Engineer: A phenylalanine on one of the target's helices sits where both chains of this antibody Fv meet. The target is a DUF2249 domain-containing protein from a Vulcanimicrobiota bacterium.

Target sequence: MDNQKRIVRLDNRGLAPPEPMMRILTTIEDFDRDTILVANMDREPIFLFAELHDRGFAYSCDPEIGGGYLLKVYRE

Starting Fv: VH: EVQLVQSGAEVKKPGESLKISCRGSGYDIAAYWLGWVRQMPGKGLEWMGIIFTFFDIKRYSPSFQGQVTISADKSINTAYLQWSSLKASDTAMYYCARVDEYSGRSPDDPDYWGQGTLVTVSS VL: DIQMTQSPSSLSASVGDRVTITCRASQSIRKYLNWYQQKPGKTPKLLIYAADNLQSGVPSRFSGSGSGTDFTLTISSLQPEDFATYYCQQIPVNGQISFGQGTKVEIK

Computed backbone of the complex, before any changes:
């Protein structure tokens, strides 16, 4: 049962490059398999996705009602 | 004002080493993706690789992996492309460019390219 | 590895003609495709990003369409200054950036 995962939240809305990517990569660096990042994003960070995969992370990035995206990142 | 200024044209012989530069001004190149593009005479554009220096991330196109080195020195805001041993087939124009990391570009984000560095390798 | 194939490799057209250039990806790249223009001796210029968004400062006669594997750049009424080579470029879907081989547009 993975119901007890630790949630780390970031609000990256309104931030300019490079801050959203810097904050994501810095935050997930020490994640274990029981930790999930949930980040609010203004735009879909497509260059990040290949890097997440190379570092052993899975992700989803879904549009939100009202605009923006919800990014989730966790170890596979 | 964002600019990318590349080093001057080079005339080299096969087997020589070479390091060409791309100096950023008006922004910190370490905090943005920067790419290198080759254009051989009369040919199309080819991506060589990209770098995100803040996290020391480098990603090469498969045909360039092991053929060149992409690097940067953030203390002088400069990116580099280098060869350990040039070949005649390395004769080309080389561009650096700032790469937009998002699928939806801001309307105010212009396209930023260096002016190009012509490298000629001949006997 | 994603291969980008442009068609045609060259074309000649008259001022005022509608010009269509296609780009095909070897696997789906969703809408992650740009179009560039390059004139002789100049750096490439971004025209269209994310398949169908016109870059600021680009004339409205340029438009892009498509998603998945098949993409189109259209010039609705060709002008003398549109003599150039056009490239599609996929944005990294699988960590790869690549260009199509280019389409040279010549004015009759």
């Amino acid at each position: 049962m993975d119901n007890q995962k630790r949630i780390v939240r970031l609000d990256n809305r309104g931030l300019a490059p490079p801050e959203p990517m810097m904050r994501i990569l810095t935050t997930i660096e020490d994640f274990d398999r029981d930790t999930i990042l949930v980040a609010n994003m203004d735009r879909e960070p497509i260059f990040l996705f290949a890097e997440l995969h190379d570092r052993g992370f899975a992700y989803s990035c879904d549009p939100e009602i009202g605009g923006g995206y919800l990014l989730k990142v966790y170890r596979e | 004002e964002v600019q990318l200024v590349q080093s001057g044209a080079e005339v080299k012989k096969p087997g020589e080493s070479l390091k060409i530069s791309c100096r950023g001004s008006g922004y910190d190149i370490a905090a943005y993706w920067l790419g290198w593009v080759r254009q051989m005479p009369g040919k199309g554009l080819e991506w060589m690789g990209i770098i995100f220096t803040f996290f020391d991330i480098k990603r090469y196109s498969p045909s360039f992996q092991g053929q060149v080195t992409i690097s940067a020195d953030k203390s002088i805001n400069t990116a580099y492309l280098q060869w350990s041993s040039l070949k005649a087939s390395d004769t080309a124009m080389y561009y650096c460019a700032r790469v937009d990391e998002y699928s939806g570009r801001s309307p105010d984000d212009p396209d930023y390219w260096g002016q190009g560095t012509l490298v000629t390798v001949s006997s | 590895d994603i291969q980008m194939t442009q068609s045609p490799s060259s074309l000649s057209a008259s001022v005022g003609d509608r010009v269509t250039i296609t780009c095909r990806a070897s696997q789906s790249i969703r809408k992650y495709l740009n179009w560039y223009q390059q004139k002789p001796g100049k750096t490439p210029k971004l025209l269209i990003y994310a398949a169908d968004n016109l870059q600021s400062g680009v004339p409205s006669r340029f438009s892009g369409s498509g998603s998945g594997t098949d993409f189109t750049l259209t010039i609705s009424s060709l002008q003398p200054e549109d003599f150039a080579t056009y490239y599609c470029q996929q944005i990294p879907v699988n960590g790869q950036i690549s260009f199509g081989q280019g389409t040279k547009v010549e004015i009759k």

With each chain numbered sequentially, how is that phenylalanine held?

Analyst: It is target F47, enclosed by heavy-chain W33, I50, V99 and E101 and light-chain P92. The heavy-chain CDR-H2 phenylalanines cover target M21, M22 and L25, while heavy-chain R59 pairs with target E51 and D54. CDR-H3 runs along target R43 to F47. All structures and binding effects here are computational predictions, with no experimental measurements behind them.

Engineer: What happens with heavy-chain G104->L plus light-chain Y32->W and I97->L?

Analyst: The mutant ranks lower than the starting design. Light-chain W32 still rests on target I46 but lacks tyrosine's hydrogen bond to target E44, and light-chain L97 loses a faint touch on F47. Heavy-chain L104 gains a backbone hydrogen bond to target R43, while heavy-chain D109 loses its salt bridge there. The lost polar contacts may outweigh the gain.

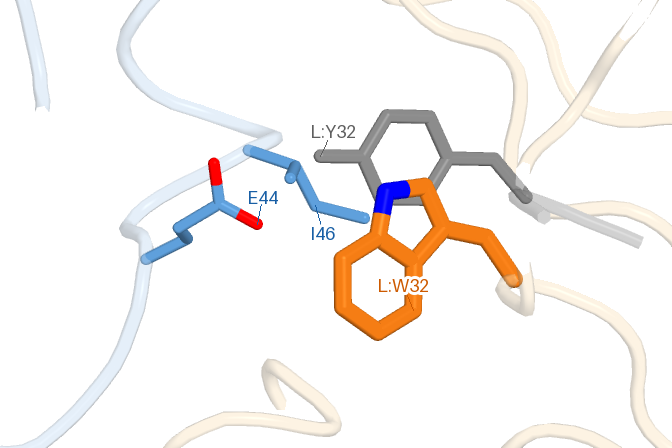
Light-chain Y32->W beside target E44 and I46, with the old side chain gray, the new one orange and target residues blue. The close-ups each come from a single predicted structure, whose polar contacts are dashed; some don't hold up in repeat predictions, and the text doesn't count them.

Engineer: How about heavy-chain F55->Y and S103->G?

Analyst: Predicted affinity decreases. Y55 keeps its packing on target M22 and L25, and adds hydrogen bonds to T26 and the M22 backbone. However, G103 gives up the backbone pairing with target E44, and heavy-chain E101 loses its bond to I46. Flexible glycine may loosen CDR-H3, though the mutations are not separated.

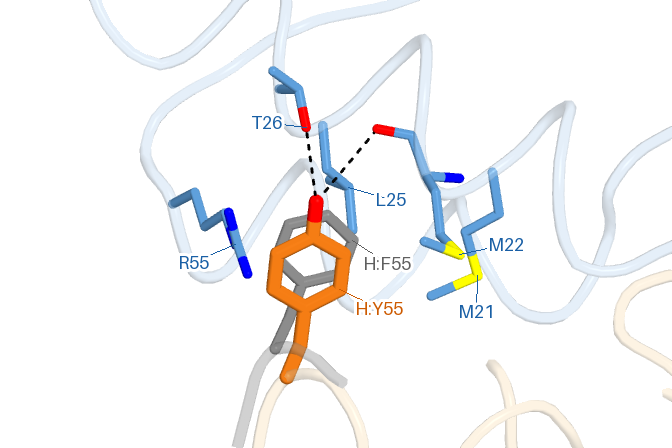
Heavy-chain F55->Y with target M21, M22, L25, T26 and R55.

Engineer: And heavy-chain F54->I with Y102->R?

Analyst: That pair underperforms in silico. I54 still covers target M22 and also reaches P18. Y102 lies against target R43 and P45, whereas R102 leaves P45 and brings positive charge close to R43. The CDR-H3 backbone bonds to target E44, I46 and F47 disappear, suggesting that the loop is displaced.

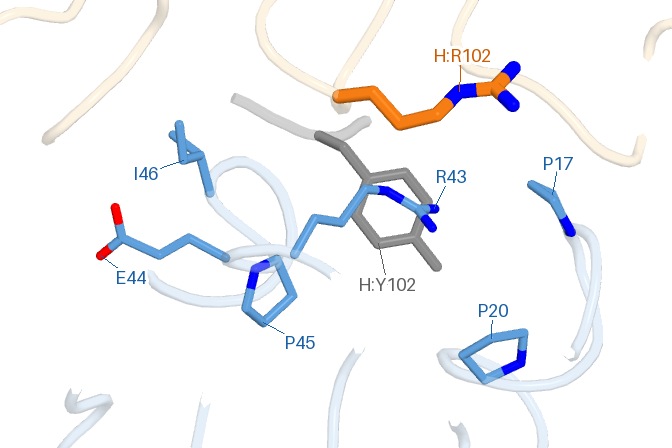
Heavy-chain Y102->R with target P17, P20, R43, E44, P45 and I46.

Engineer: What does light-chain V93->P do?

Analyst: It is predicted to boost binding, and becomes the running best. Valine has no lasting contact, but proline packs against target F49 and its backbone hydrogen-bonds with A50. Its rigid ring plausibly holds CDR-L3 against this helix, even though light-chain P92 loses its packing on F47.

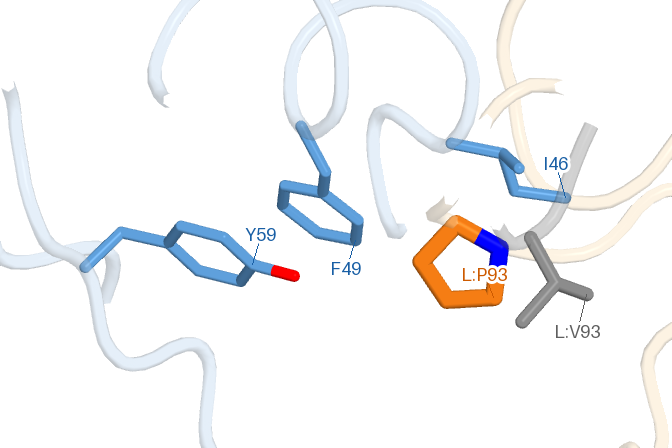
Light-chain V93->P with target I46, F49 and Y59.

Engineer: Building on that, what about heavy-chain F54->W, F55->A and I57->Y?

Analyst: The mutant ranks far lower. The original residues cover target M22, L25 and E51, but the mutant cannot be placed reliably, so its contacts are unknown. Removing one ring while enlarging two neighbors may spoil the fit of CDR-H2.

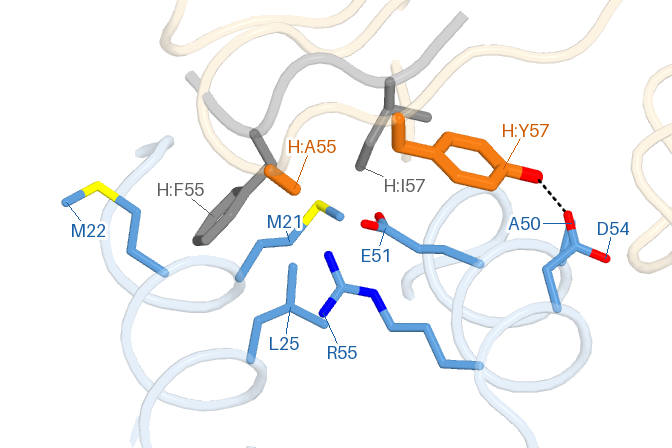
Heavy-chain I57->Y and F55->A with target M21, M22, L25, A50, E51, D54 and R55.

Engineer: How do heavy-chain W33->F and S103->M fare?

Analyst: Together they are predicted to diminish binding. F33 retains target M21 and F47, and M103 retains the E44 backbone bond and I46 packing. Heavy-chain R59 stops packing against target E51, but the contacts otherwise offer little explanation.

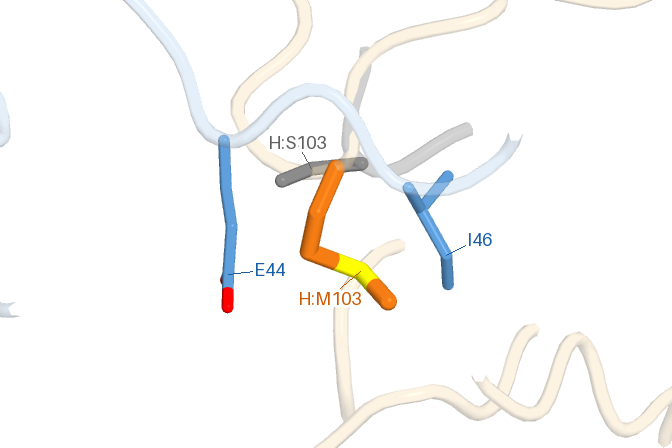
Heavy-chain S103->M beside target E44 and I46.

Engineer: Take heavy-chain S106->Y with light-chain P93->T.

Analyst: This combination is predicted to destabilize the complex. Heavy-chain Y106 trades serine's hydrogen bond to target R43 for packing. Light-chain T93 only brushes target I46, F49 and A50, giving up proline's packing and backbone bond. That fits a useful role for proline, although either mutation could contribute.

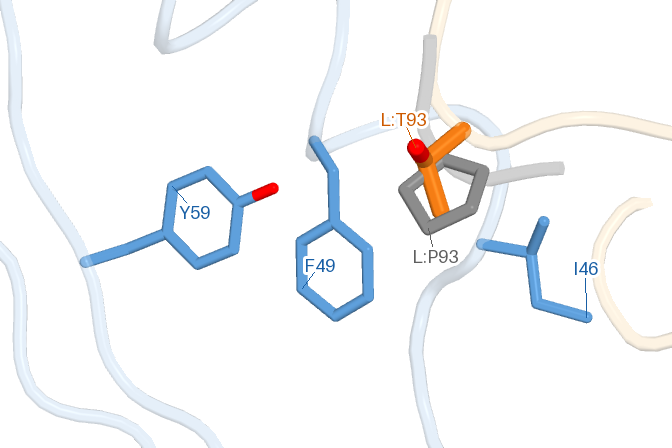
Light-chain P93->T with target I46, F49 and Y59.

Engineer: What comes of heavy-chain A31->G and Y102->S?

Analyst: The mutant underperforms the running best in silico. G31 lacks the methyl group that rests on target P18, and S102 cannot replace the ring spanning R43, E44 and P45. Heavy-chain E101 gains some packing, but backbone bonds to target E44 and I46 go. As with arginine at 102, losing the tyrosine accompanies weaker backbone pairing, so the ring may brace the loop.

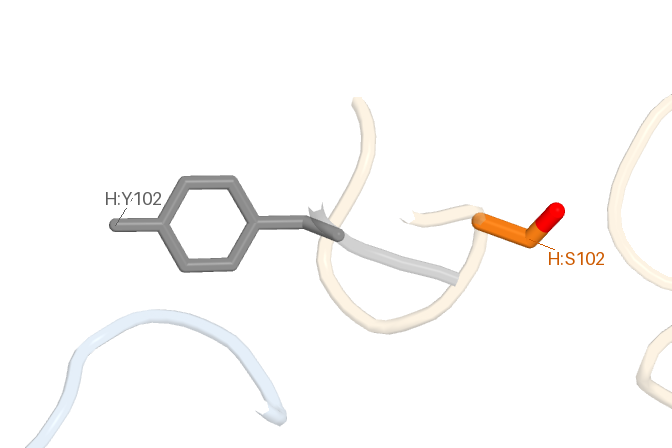
Heavy-chain Y102->S, with the old binder laid onto the new pose and no target residue close enough to draw.

Engineer: And heavy-chain W33->F on its own?

Analyst: It ranks lower. Both rings contact target M21 and F47, and again only the packing of heavy-chain R59 on E51 is lost. The larger indole may fill this space better in the current design. This mutation could also account for the earlier decline alongside S103->M.

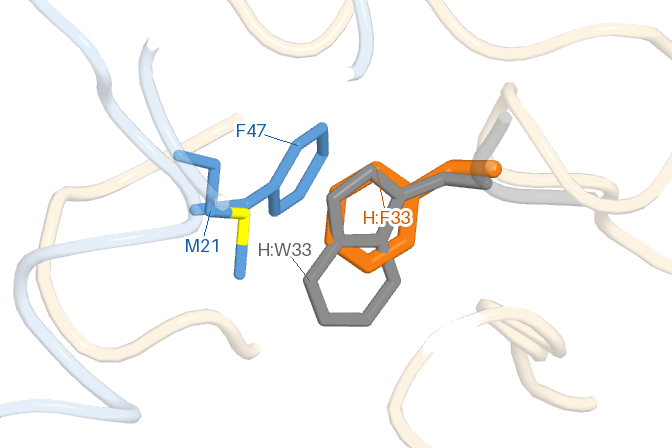
Heavy-chain W33->F with target M21 and F47.

Engineer: What is the effect of heavy-chain D100->S?

Analyst: Predicted affinity is essentially unchanged, so the running best stays. Aspartate's salt bridge to target R43 gives way to a serine that just grazes F47. That bridge seems dispensable, perhaps because heavy-chain D109 also pairs with R43. The packing of heavy-chain R59 on E51 vanishes here too, making it a poor explanation for earlier declines.

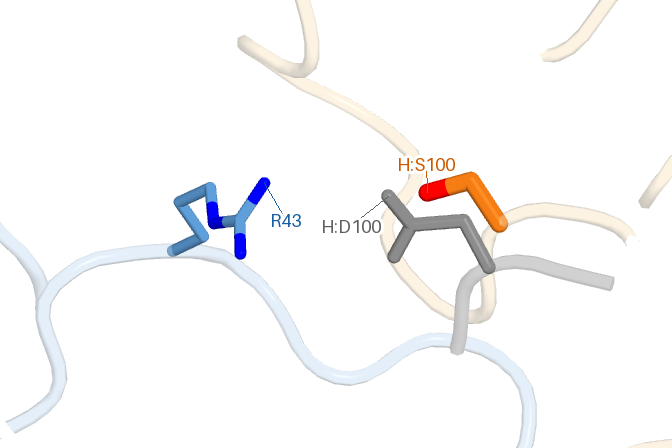
Heavy-chain D100->S beside target R43.

Engineer: How about heavy-chain R59->D and V99->N?

Analyst: Predicted affinity decreases sharply. R59 forms salt bridges with target E51 and D54 and leans on A50, while D59 holds no stable contact. Facing that acidic patch with another negative charge is the likely problem. N99 still packs on target F47, but a polar amide beside the ring may add to the cost.

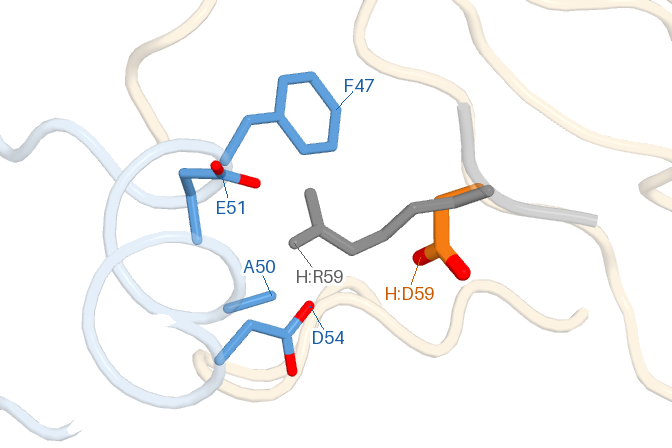
Heavy-chain R59->D with target F47, A50, E51 and D54.

Engineer: And heavy-chain F55->W with E101->F?

Analyst: They underperform by a wide margin in silico. W55 keeps target L25 but loses M22. F101 contacts target M21, abandoning glutamate's packing on F47 and its backbone bonds to I46 and F47. Those bonds depend on where the main chain sits, and a bulky ring may push it out of position.

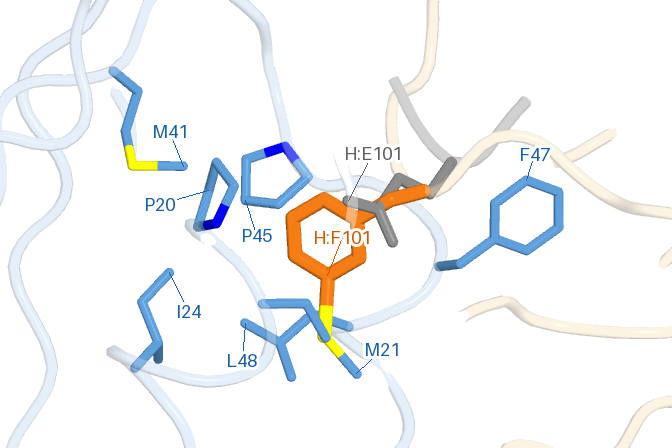
Heavy-chain E101->F with target P20, M21, I24, M41, P45, F47 and L48.

Engineer: What does heavy-chain V99->P do?

Analyst: It ranks about level with the running best and is not carried forward. Proline packs against target F47 just as valine does, so either compact nonpolar side chain appears adequate.

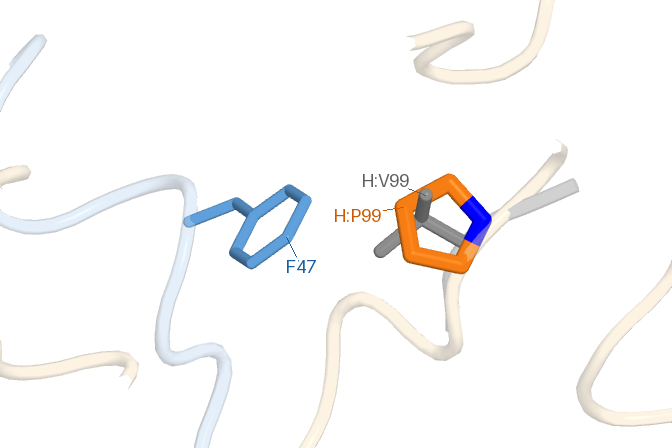
Heavy-chain V99->P beside target F47.

Engineer: What about heavy-chain D100->S and S106->R with light-chain N94->S?

Analyst: The mutant outperforms the running best in silico and replaces it. Heavy-chain R106 exchanges serine's hydrogen bond to target R43 for packing and reaches a salt bridge with D42, which may offset the like charge nearby. Heavy-chain S100 again gives up its R43 bridge, and light-chain 94 only skims target A50 either way. Since D100->S alone is neutral, R106 is a plausible contributor, but it is not isolated.

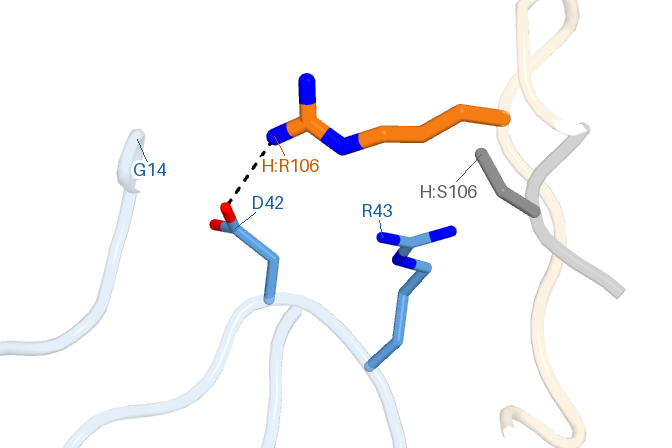
Heavy-chain S106->R with target G14, D42 and R43, the old binder laid onto the new pose.

Engineer: From there, how do heavy-chain S103->L and G104->S fare?

Analyst: Predicted affinity increases, making this the running best. L103 keeps the backbone bond and packing with target E44, while shedding serine's side-chain hydrogen bond and I46 contact. S104 adds a backbone bond to target R43, which glycine hardly touches. Light-chain P92 regains F47, though heavy-chain E101 loses its bond to that residue. The loop may sit better overall, but the R43 bond is no guarantee, since it also forms in the lower-ranked mutant containing G104->L.

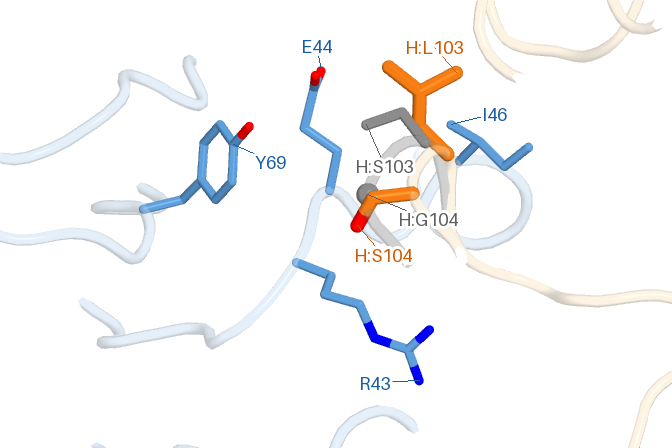
Heavy-chain S103->L and G104->S with target R43, E44, I46 and Y69.

Engineer: What does heavy-chain W33->F do in this background?

Analyst: The ranking holds roughly steady, and tryptophan stays. F33 again contacts target M21 and F47, and this time heavy-chain E101 recovers its backbone bond to F47. That may compensate for the smaller ring, so the mutation's cost appears to depend on its surroundings.

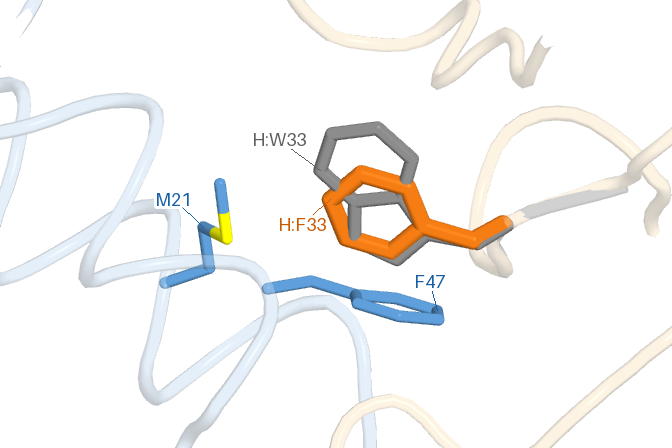
Heavy-chain W33->F shown against target M21 and F47.

Engineer: And heavy-chain S104->T?

Analyst: Predicted binding is about the same, and serine is retained. Threonine makes the same backbone hydrogen bond to target R43, which needs no help from an extra methyl group.

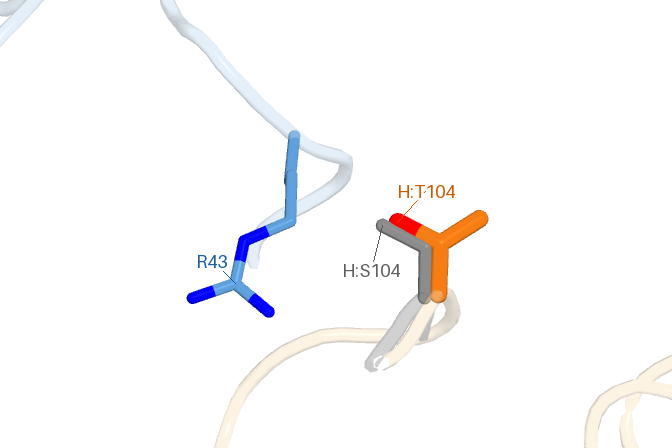
Heavy-chain S104->T beside target R43.

Engineer: What happens with heavy-chain W33->F and L103->M plus light-chain P92->S?

Analyst: The combination is predicted to diminish binding. Heavy-chain F33 keeps its partners, and M103 keeps its backbone bond to target E44 but loses the packing. Light-chain S92 scarcely reaches target I46, where proline covers both I46 and F47. A salt bridge from light-chain R30 to E44 and the restored E101 bond to F47 do not rescue it. With W33->F neutral here alone, the lost packing at the other positions is the likelier cause.

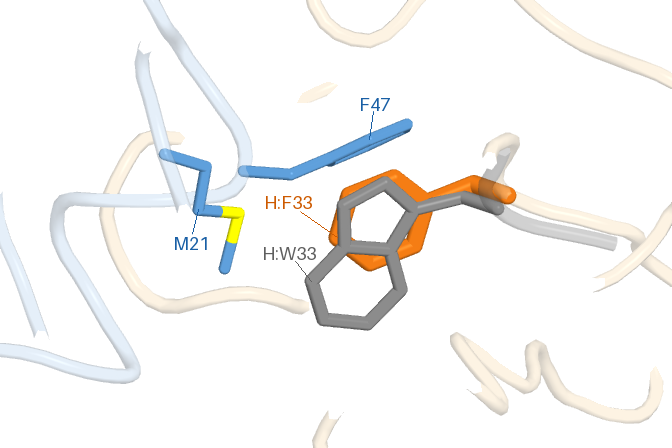
Heavy-chain W33->F next to target M21 and F47.

Engineer: Which design comes out best overall?

Analyst: The one carrying heavy-chain D100->S, S103->L, G104->S and S106->R with light-chain V93->P and N94->S. It ranks far higher than the start, with a confidently predicted interface. In that model, heavy-chain R106 packs against target R43 and light-chain P93 against F49, although their respective bonds to D42 and A50 no longer appear.

Final Fv: VH: EVQLVQSGAEVKKPGESLKISCRGSGYDIAAYWLGWVRQMPGKGLEWMGIIFTFFDIKRYSPSFQGQVTISADKSINTAYLQWSSLKASDTAMYYCARVSEYLSRRPDDPDYWGQGTLVTVSS VL: DIQMTQSPSSLSASVGDRVTITCRASQSIRKYLNWYQQKPGKTPKLLIYAADNLQSGVPSRFSGSGSGTDFTLTISSLQPEDFATYYCQQIPPSGQISFGQGTKVEIK

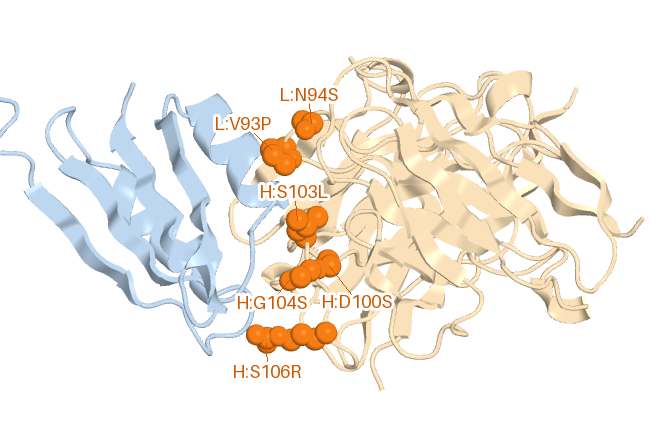
The final complex, with the target pale blue, the binder pale orange and side chains that differ from the start as orange spheres.

Engineer: So what does this target want from a binder?

Analyst: The predictions favor a nonpolar enclosure for target I46, F47 and F49, with an aromatic residue at heavy-chain 33, valine or proline at heavy-chain 99, and prolines at light-chain 92 and 93. They favor keeping heavy-chain F54 and F55 over the M22 patch, heavy-chain R59 facing E51 and D54, and light-chain Y32 bonded to E44.

Along target R43 to I46, they favor CDR-H3 backbone pairing, with heavy-chain E101, Y102 and L103, serine or threonine at 104, and arginine at 106. Changes to avoid, mostly judged from combined mutations, are negative charge at heavy-chain 59, a bulky ring at 101, loss of the tyrosine at 102, glycine at 103, and reshaping several CDR-H2 side chains at once. Extra hydrogen bonds or salt bridges seem to offer little when that packing and backbone fit are lost.